# Side-chain replacements in a minibinder against GreAB

The target was transcription elongation factor GreAB from Roseibacillus: MANLKEQLLGAVQAKLGEELSALERALADSSAAATDPDSKAESKYDTRSLEMSYLASGQARQAESLREALRELENFALRDFAVTERVEVGALVELEQEGEWRSYLLLPVGGGLEVTCGEQQVTTLSPESPLFALLEGRRMGEPLPNGASVSELG

The starting design was a 72-residue minibinder: PLADLTDEDLFYLFAVYVDRARRYERAGKEGALRRLFARPKTIDVLRQARERIPEMRERFGDDFDALMAQLQ

In silico complex, binder last:
């Protein structure tokens, strides 16, 4: 049985893969509309073909970004963290504040996703997140400026 | 299961757990206490503390005994 962090990473990859598939379908549609002879501008006031070309270009960039993220996650080596270590990318971190808990998986990319494994709900964080920066370098029990503290590290 | 902790790390983590348990008891958060002591890594730290009883009991006094009781 895959361990928890492997299952969570798999869920992240599945979510990004679904986003990529939807975007690839949308890109195919906008590319077809942009090159459709019936949709090409017939006068200087008709911009429908140009607008679809602009949309297709944006979708293509987004799709490439997702492909790169998936590639990077595929190559990312997960490991278990000891409770004596400091937080860094790859860590599964639990924060506690006033008897409430939130769990985070720190990843090199793919932040801002909510994923679930069993009853465990986890939010992903990537380096551009302010919370990632706040967590990096902390250890068990260390108070954070926001009033939380690391209650579990794995 | 955790590898054997150094004495320094063991004292640090035990102090973290003492502080957290005290906070939860004061606030009446029995669910939080139960959750804390159900975790495998908490149990591993407490077991290592039990194996080193002479020094840990001297450092933590009654708090040591209270946390050891949670291994029940």
């Amino acid at each position: 049985m895959a361990n928890l962090k492997e299952q969570l990473l798999g869920a992240v990859q599945a979510k990004l893969g679904e986003e990529l598939s939807a975007l690839e379908r949308a890109l195919a549609d906008s590319s077809a509309a942009a090159t459709d002879p019936d949709s090409k501008a017939e006068s200087k006031y008709d911009t429908r073909s140009l607008e679809m070309s602009y949309l297709a270009s944006g979708q293509a960039r987004q799709a490439e970004s997702l492909r790169e993220a998936l590639r990077e996650l595929e190559n990312f080596a997960l490991r278990d963290f000891a409770v004596t270590e400091r937080v860094e990318v790859g860590a599964l971190v639990e924060l506690e504040q006033e008897g409430e808990w939130r769990s985070y998986l720190l990843l090199p990319v793919g932040g801002g996703l909510e994923v679930t494994c069993g009853e465990q709900q986890v939010t992903t964080l990537s380096p551009e997140s302010p919370l990632f920066a706040l967590l990096e370098g902390r250890r068990m029990g260390e108070p954070l400026p926001n009033g939380a503290s690391v209650s579990e590290l794995g | 299961p955790l590898a054997d902790l150094t004495d320094e790390d063991l004292f640090y983590l035990f102090a973290v757990y003492v502080d957290r348990a005290r906070r939860y008891e004061r606030a009446g958060k029995e669910g939080a206490l139960r959750r804390l002591f159900a975790r495998p890594k908490t149990i591993d730290v407490l077991r290592q503390a039990r194996e080193r009883i002479p020094e840990m009991r001297e450092r933590f006094g009654d708090d040591f005994d209270a946390l050891m009781a949670q291994l029940q």

The target site combined a nonpolar patch in loops, around V83, M140 and G141, with strands carrying W101, S151 and the acidic E94, E96 and E152. The binder's first helix lay across both regions, while its R35, R39 and K41 formed salt bridges with the glutamates.

All structures and outcomes here were computed, and none was measured in an experiment. Each mutant was built from and compared with the incumbent, the best design up to that point.

## P1S/R20M

The P1S/R20M mutant was predicted to bind better than the starting design and became the incumbent. Binder position 1 had no lasting contact with the target as either proline or serine. In the first helix, R20 had rested against target S151 and hydrogen-bonded to its backbone, whereas methionine kept only the packing. Binder R39 also lost its salt bridge to target E152. These contacts did not explain the gain, and neither replacement could be credited alone.

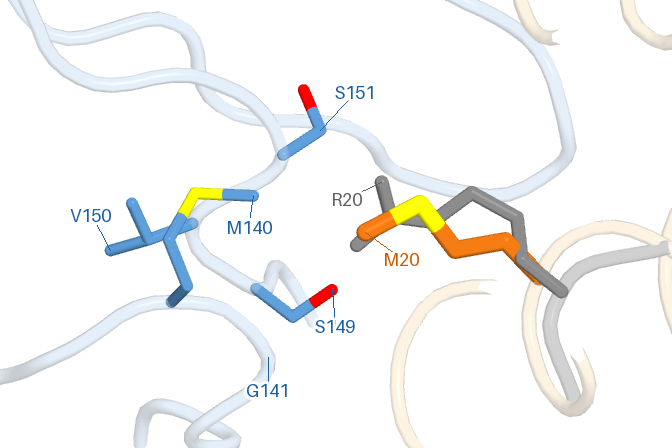
R20M beside target M140, G141 and S151, with the old side chain gray, the new one orange and target residues blue. Dashes in these pictures mark polar contacts in a single prediction; the text goes by what most predictions agree on, which may be fewer bonds.

## M20W/K41F

Predicted binding was worse with M20W/K41F. In the incumbent, M20 lay against target S151, while K41, in the third helix, touched target V83 and hydrogen-bonded to the backbone of L153. The mutant could not be placed reliably, so its contacts were unknown. Tryptophan may have been too bulky, and phenylalanine has no side-chain donor to stand in for lysine's amine.

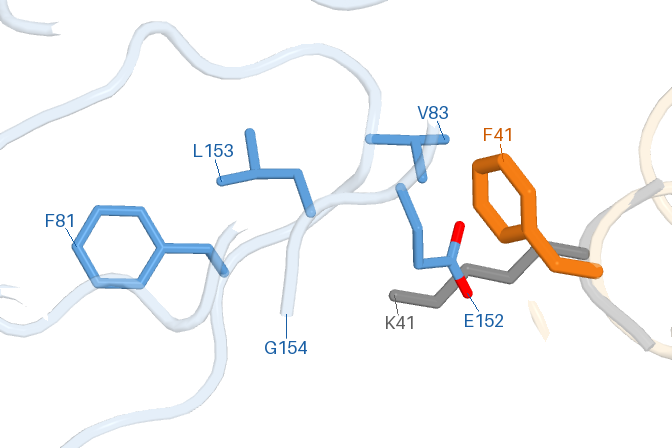
K41F laid onto the earlier design's pose, near target V83, E152 and L153.

## L13Y/E25R

L13Y/E25R, a pair in the first helix, was predicted to bind worse. Binder L13 had touched both V83 and M140 of the target, but tyrosine exchanged M140 for T84. Position 25 made no steady contact before or after, and binder R39 regained its salt bridge to target E152. The larger, more polar ring possibly suited the nonpolar patch less well, although an effect of the charge reversal could not be excluded.

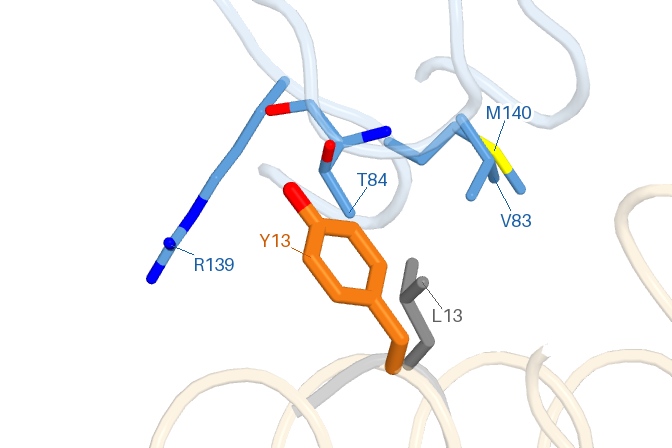
L13Y with target V83, T84, R139 and M140.

## Y12W/R39M

Combining Y12W with R39M gave a mutant predicted to bind worse. Tryptophan still leaned on target R139, but the hydrogen bond from binder Y12 to the backbone of target M140 disappeared. In a binder loop, R39 had paired with target E94 and bonded to the S151 backbone, while methionine only grazed S151 and E152. Both replacements removed polar interactions, so either could have been responsible.

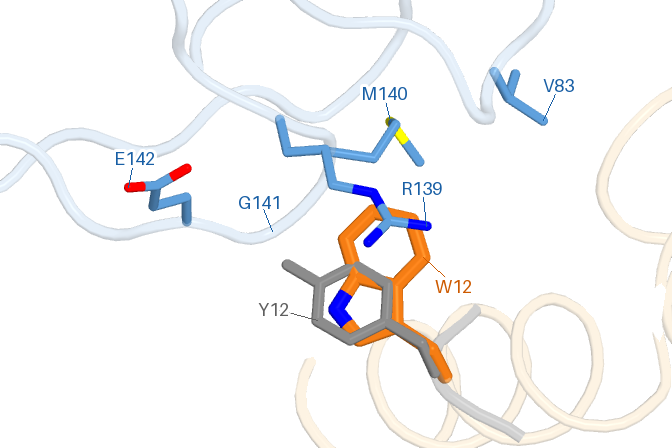
Y12W near target R139, M140 and G141.

## V16W/Y17V

The neighboring replacements V16W/Y17V made predicted binding far worse. From the first helix, binder V16 had sat against target M140 and G141, with Y17 also covering M140. No trustworthy pose emerged for the mutant. Because glycine lets a partner come very close to the backbone, tryptophan plausibly lacked room there, while shrinking Y17 may have uncovered M140.

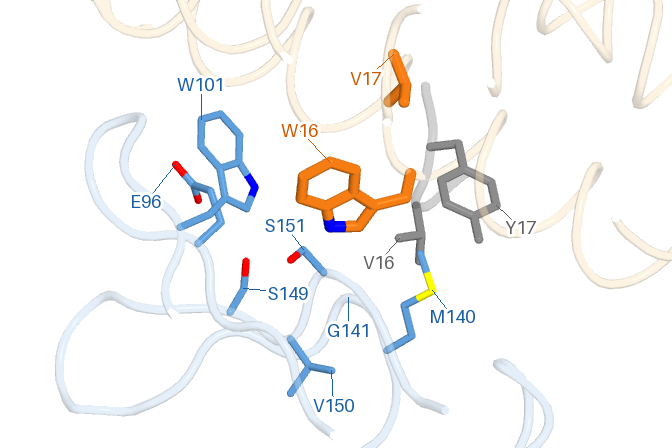
V16W/Y17V with target W101, M140, G141 and S151.

## D9N/R23A

D9N/R23A was predicted to bind far worse. The replacements removed charges toward opposite ends of the binder's first helix, where D9 had touched target T84 and R23 had formed a salt bridge with target E96. The mutant's placement was too uncertain for contacts to be assigned. Alanine cannot pair with glutamate, which offered a likely reason, though D9N may have contributed.

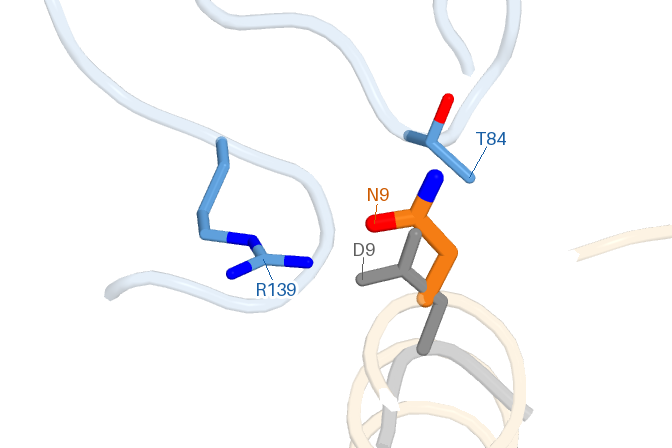
D9N superimposed on the earlier design's pose, beside target T84 and R139.

## L13V

With L13V alone, the design was predicted to bind far better, and this mutant took over as incumbent. Valine touched the same target residues as leucine, V83 and M140. Elsewhere, binder L2 reached target E152, binder R35 gained a salt bridge to target E100, and binder M20 left target S151.

Here the credit belonged to a single replacement. A shorter nonpolar side chain may have let the helix settle more comfortably on the patch, a reading consistent with the earlier result for the bulkier tyrosine.

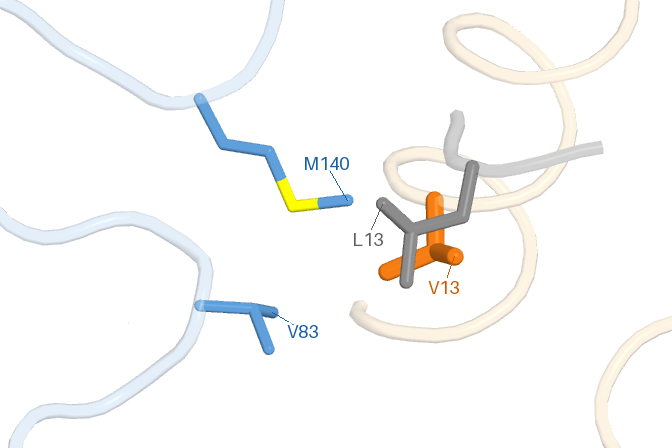
L13V against target V83 and M140, with the old binder laid onto the new pose.

## F11A/I53S

F11A/I53S was predicted to bind better, and both replacements joined P1S, L13V and R20M in the incumbent. Neither binder position 11, in the first helix, nor position 53, in a loop, held a steady target contact in either form. Even so, binder M20 gained packing against target W101 and S151, while binder L2 and Y12 stopped packing against target E152 and M140, respectively. The benefit was presumably indirect, and its source remained unclear.

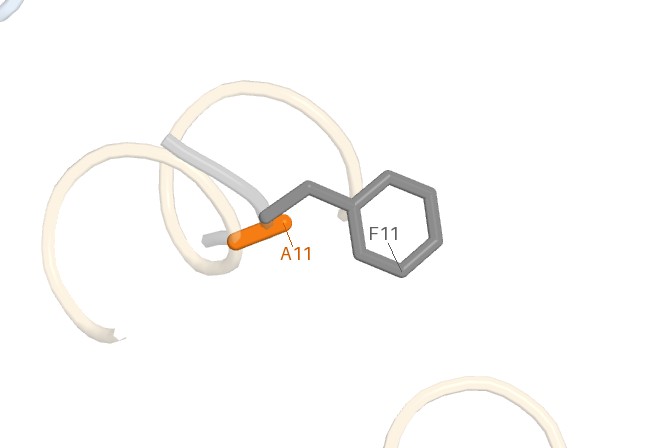
F11A, with no target residue close enough to be drawn.

## L5F/K41Q

For L5F/K41Q, the prediction was far worse binding. Binder L5, in the opening loop, had touched target V83, whereas phenylalanine met T84. By this stage binder K41 formed salt bridges with target E94 and E152. Glutamine instead lay against target V83 and hydrogen-bonded to the backbones of F81 and L153.

The pose shifted too, taking binder D9 and Y12 from target V83 toward R139. Neutral hydrogen bonds may have been a poor exchange for the charge pairs, but the larger side chain at position 5 could also have moved the binder.

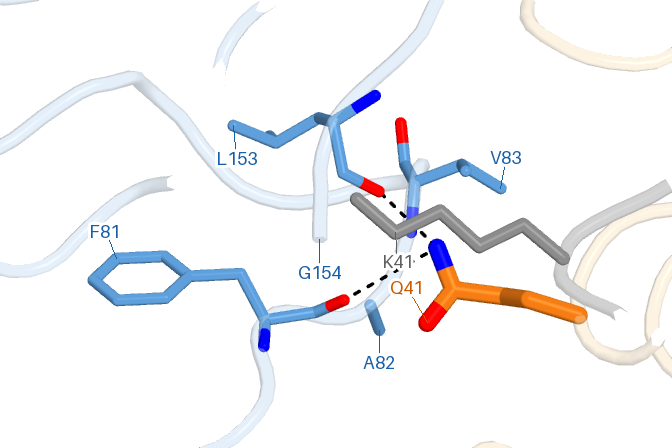
K41Q near target F81, V83 and L153, with the old binder laid onto the new pose.

## D9P/R23Q

The mutant carrying D9P/R23Q was predicted to bind far worse. Binder D9 had rested on target V83, but proline only brushed V83 and T84. Glutamine at position 23 lost the salt bridge to target E96 and found no other lasting partner. Binder M20 and Y24 also let go of target W101 and G99, respectively, although binder R35 gained contact with W101. Both the missing charge and proline's restricted backbone were plausible causes.

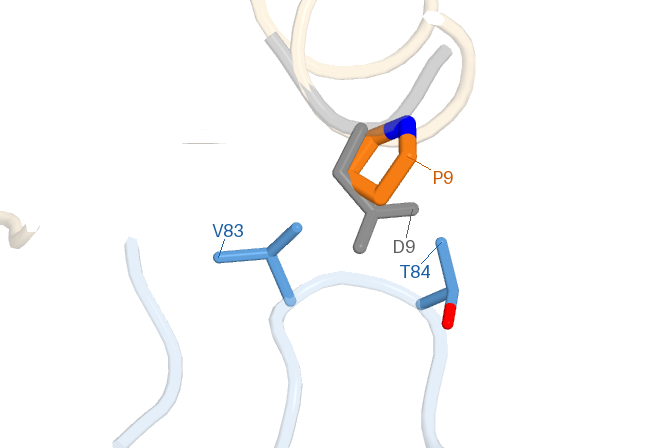
D9P beside target V83 and T84.

## R23A/K41F

Modelled binding was far worse for R23A/K41F. Alanine no longer reached target E96, and phenylalanine lay against target V83 and E152 without lysine's salt bridges to E94 and E152. Binder K29 also lost its pairing with target E98. New contacts, including a hydrogen bond from binder Y17 to the target S151 backbone, did not compensate. This suggested that the acidic surface needed countercharges more than added nonpolar contact.

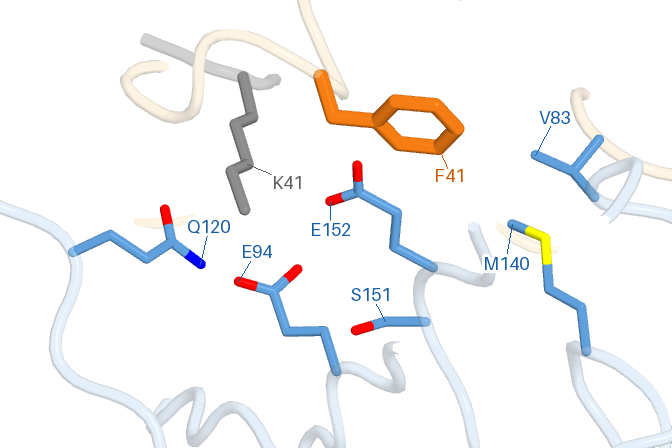
K41F with target V83, E94 and E152.

## Y24W/K29R

Y24W/K29R was expected to bind far worse than the incumbent. Binder Y24 had nestled against target E96 and G99, hydrogen-bonding to E96 and the G99 backbone. Tryptophan touched E96 and W101 but made neither bond. In the following binder loop, R29 paired with target E96, whereas K29 had paired with E98, and binder R23 lost its own bridge to E96. Keeping an aromatic ring and a positive charge was apparently not enough to preserve this network.

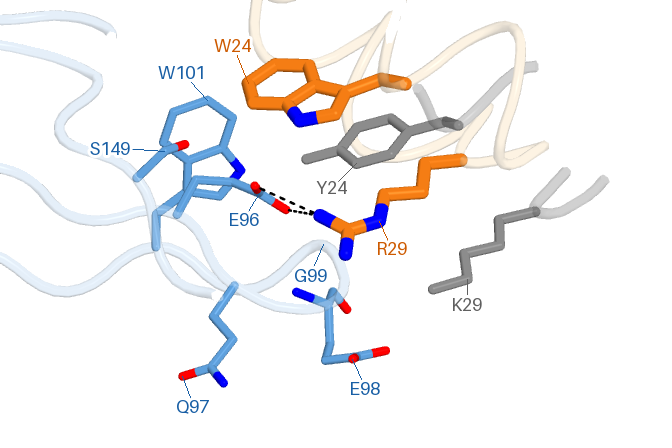
Y24W/K29R among target E96, E98, G99 and W101.

## R23K/R39M

Together, R23K and R39M led to far worse predicted binding. Lysine at binder position 23 retained the salt bridge to target E96. Methionine at position 39, however, lost both arginine's bridge to target E94 and its packing against W101. Binder Y24 and R35 also lost hydrogen bonds to the backbones of target G99 and E98, respectively. The contacts pointed toward R39M, without showing that R23K was harmless.

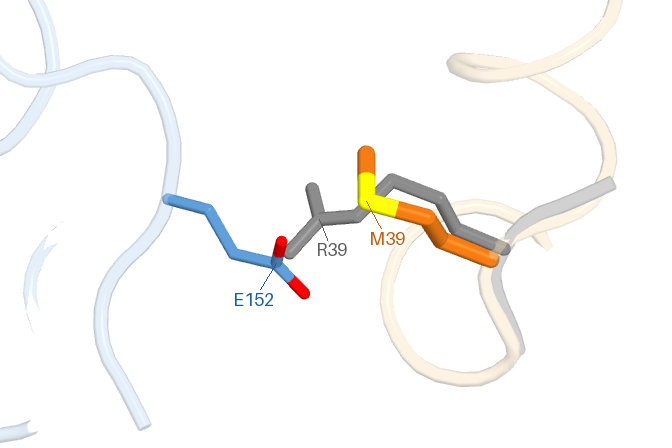
R39M near target E152, with the old binder laid onto the new pose.

## Y12L/R39A

Y12L/R39A was predicted to bind far worse, and no reliable arrangement of the complex was found. In the incumbent, Y12 covered target V83 and T84 and bonded to the M140 backbone, while R39 engaged target E94 and W101. Leucine lacks tyrosine's hydroxyl, and alanine has neither arginine's reach nor its charge, so the mutant may have lost its hold on both regions of the site.

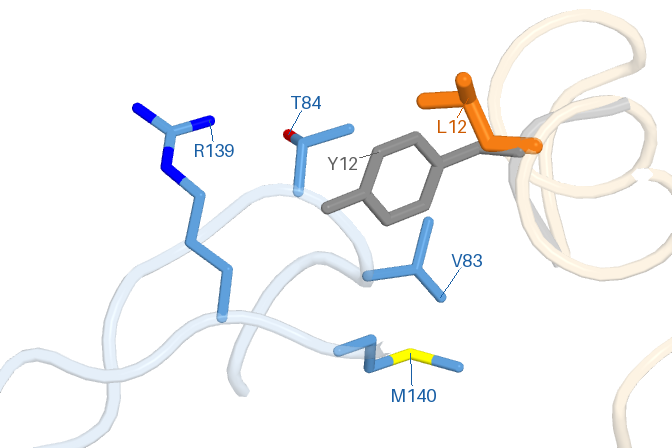
Y12L placed on the earlier design's pose, with target V83, T84, R139 and M140.

## V16S/M20F

Introducing V16S/M20F left the design predicted to bind far worse. Serine only skimmed target M140 and G141, where binder V16 had packed. Binder M20 had spanned target E96, W101 and S151, but phenylalanine met S149 and S151, and binder Y24 lost its bond to the target G99 backbone. Serine may have been too small and polar, and a rigid ring less adaptable than methionine.

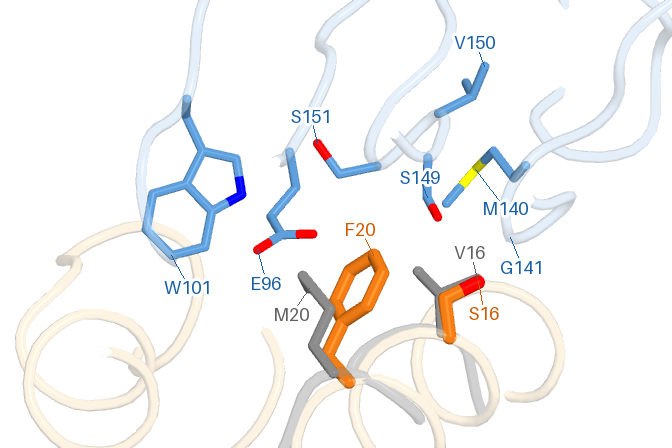
V16S/M20F with target W101, M140, G141, S149 and S151.

## V16N

On its own, V16N was predicted to bind far worse. Binder V16 had fitted against target M140 and G141, whereas the mutant had no dependable pose. Asparagine is close to valine in size, so the likely problem was a polar amide in a nonpolar contact. Along with the tryptophan and serine mutants, this suggested a need for both compactness and hydrophobicity.

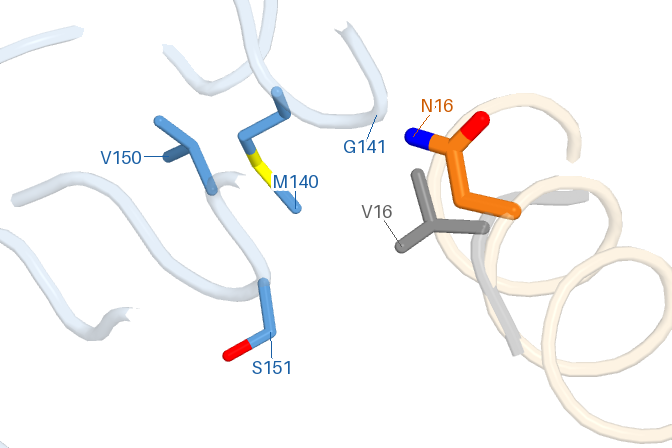
V16N overlaid on the earlier design's pose, near target M140, G141, V150 and S151.

## The final design

The best design carried P1S/F11A/L13V/R20M/I53S and was predicted to bind far better than the start, with a confidently modelled interface.

Its sequence was: SLADLTDEDLAYVFAVYVDMARRYERAGKEGALRRLFARPKTIDVLRQARERSPEMRERFGDDFDALMAQLQ

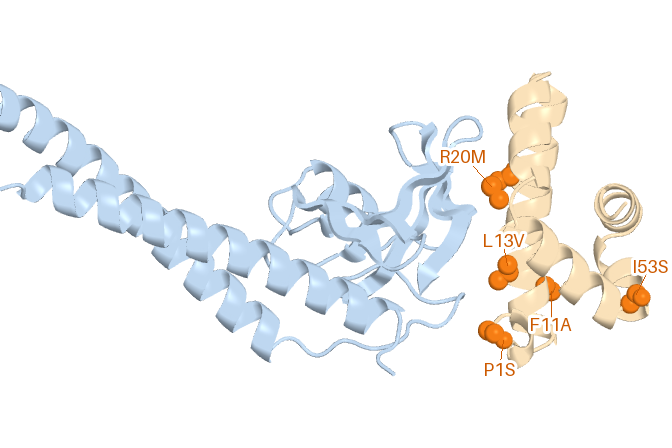
The whole final complex, with the target pale blue, the binder pale orange and side chains that differ from the start as orange spheres.

## What this target wants from a binder

At the target's V83, M140 and G141 patch, the predictions favored compact nonpolar side chains, specifically valine at binder positions 13 and 16. These were the firmest lessons, since single replacements tested both. The remaining preferences came from paired replacements and were less certain.

Tyrosine was favored at binder positions 12 and 24, where it combined packing with hydrogen bonds to the backbones of target M140 and G99. Between them, flexible methionine at position 20 fitted against target E96, W101 and S151.

Across the target's acidic surface, the predictions favored long, positively charged binder side chains: R23 for E96, R39 for E94, and K41 for E94 and E152. Binder K29 and R35 added bridges to target E98 and E100, though R35 was never varied.

The predictions argued against large rings at binder positions 13, 16 and 20, polar side chains at 16, replacing the tyrosines at 12 and 24, and removing the positive charge at 23, 39 or 41.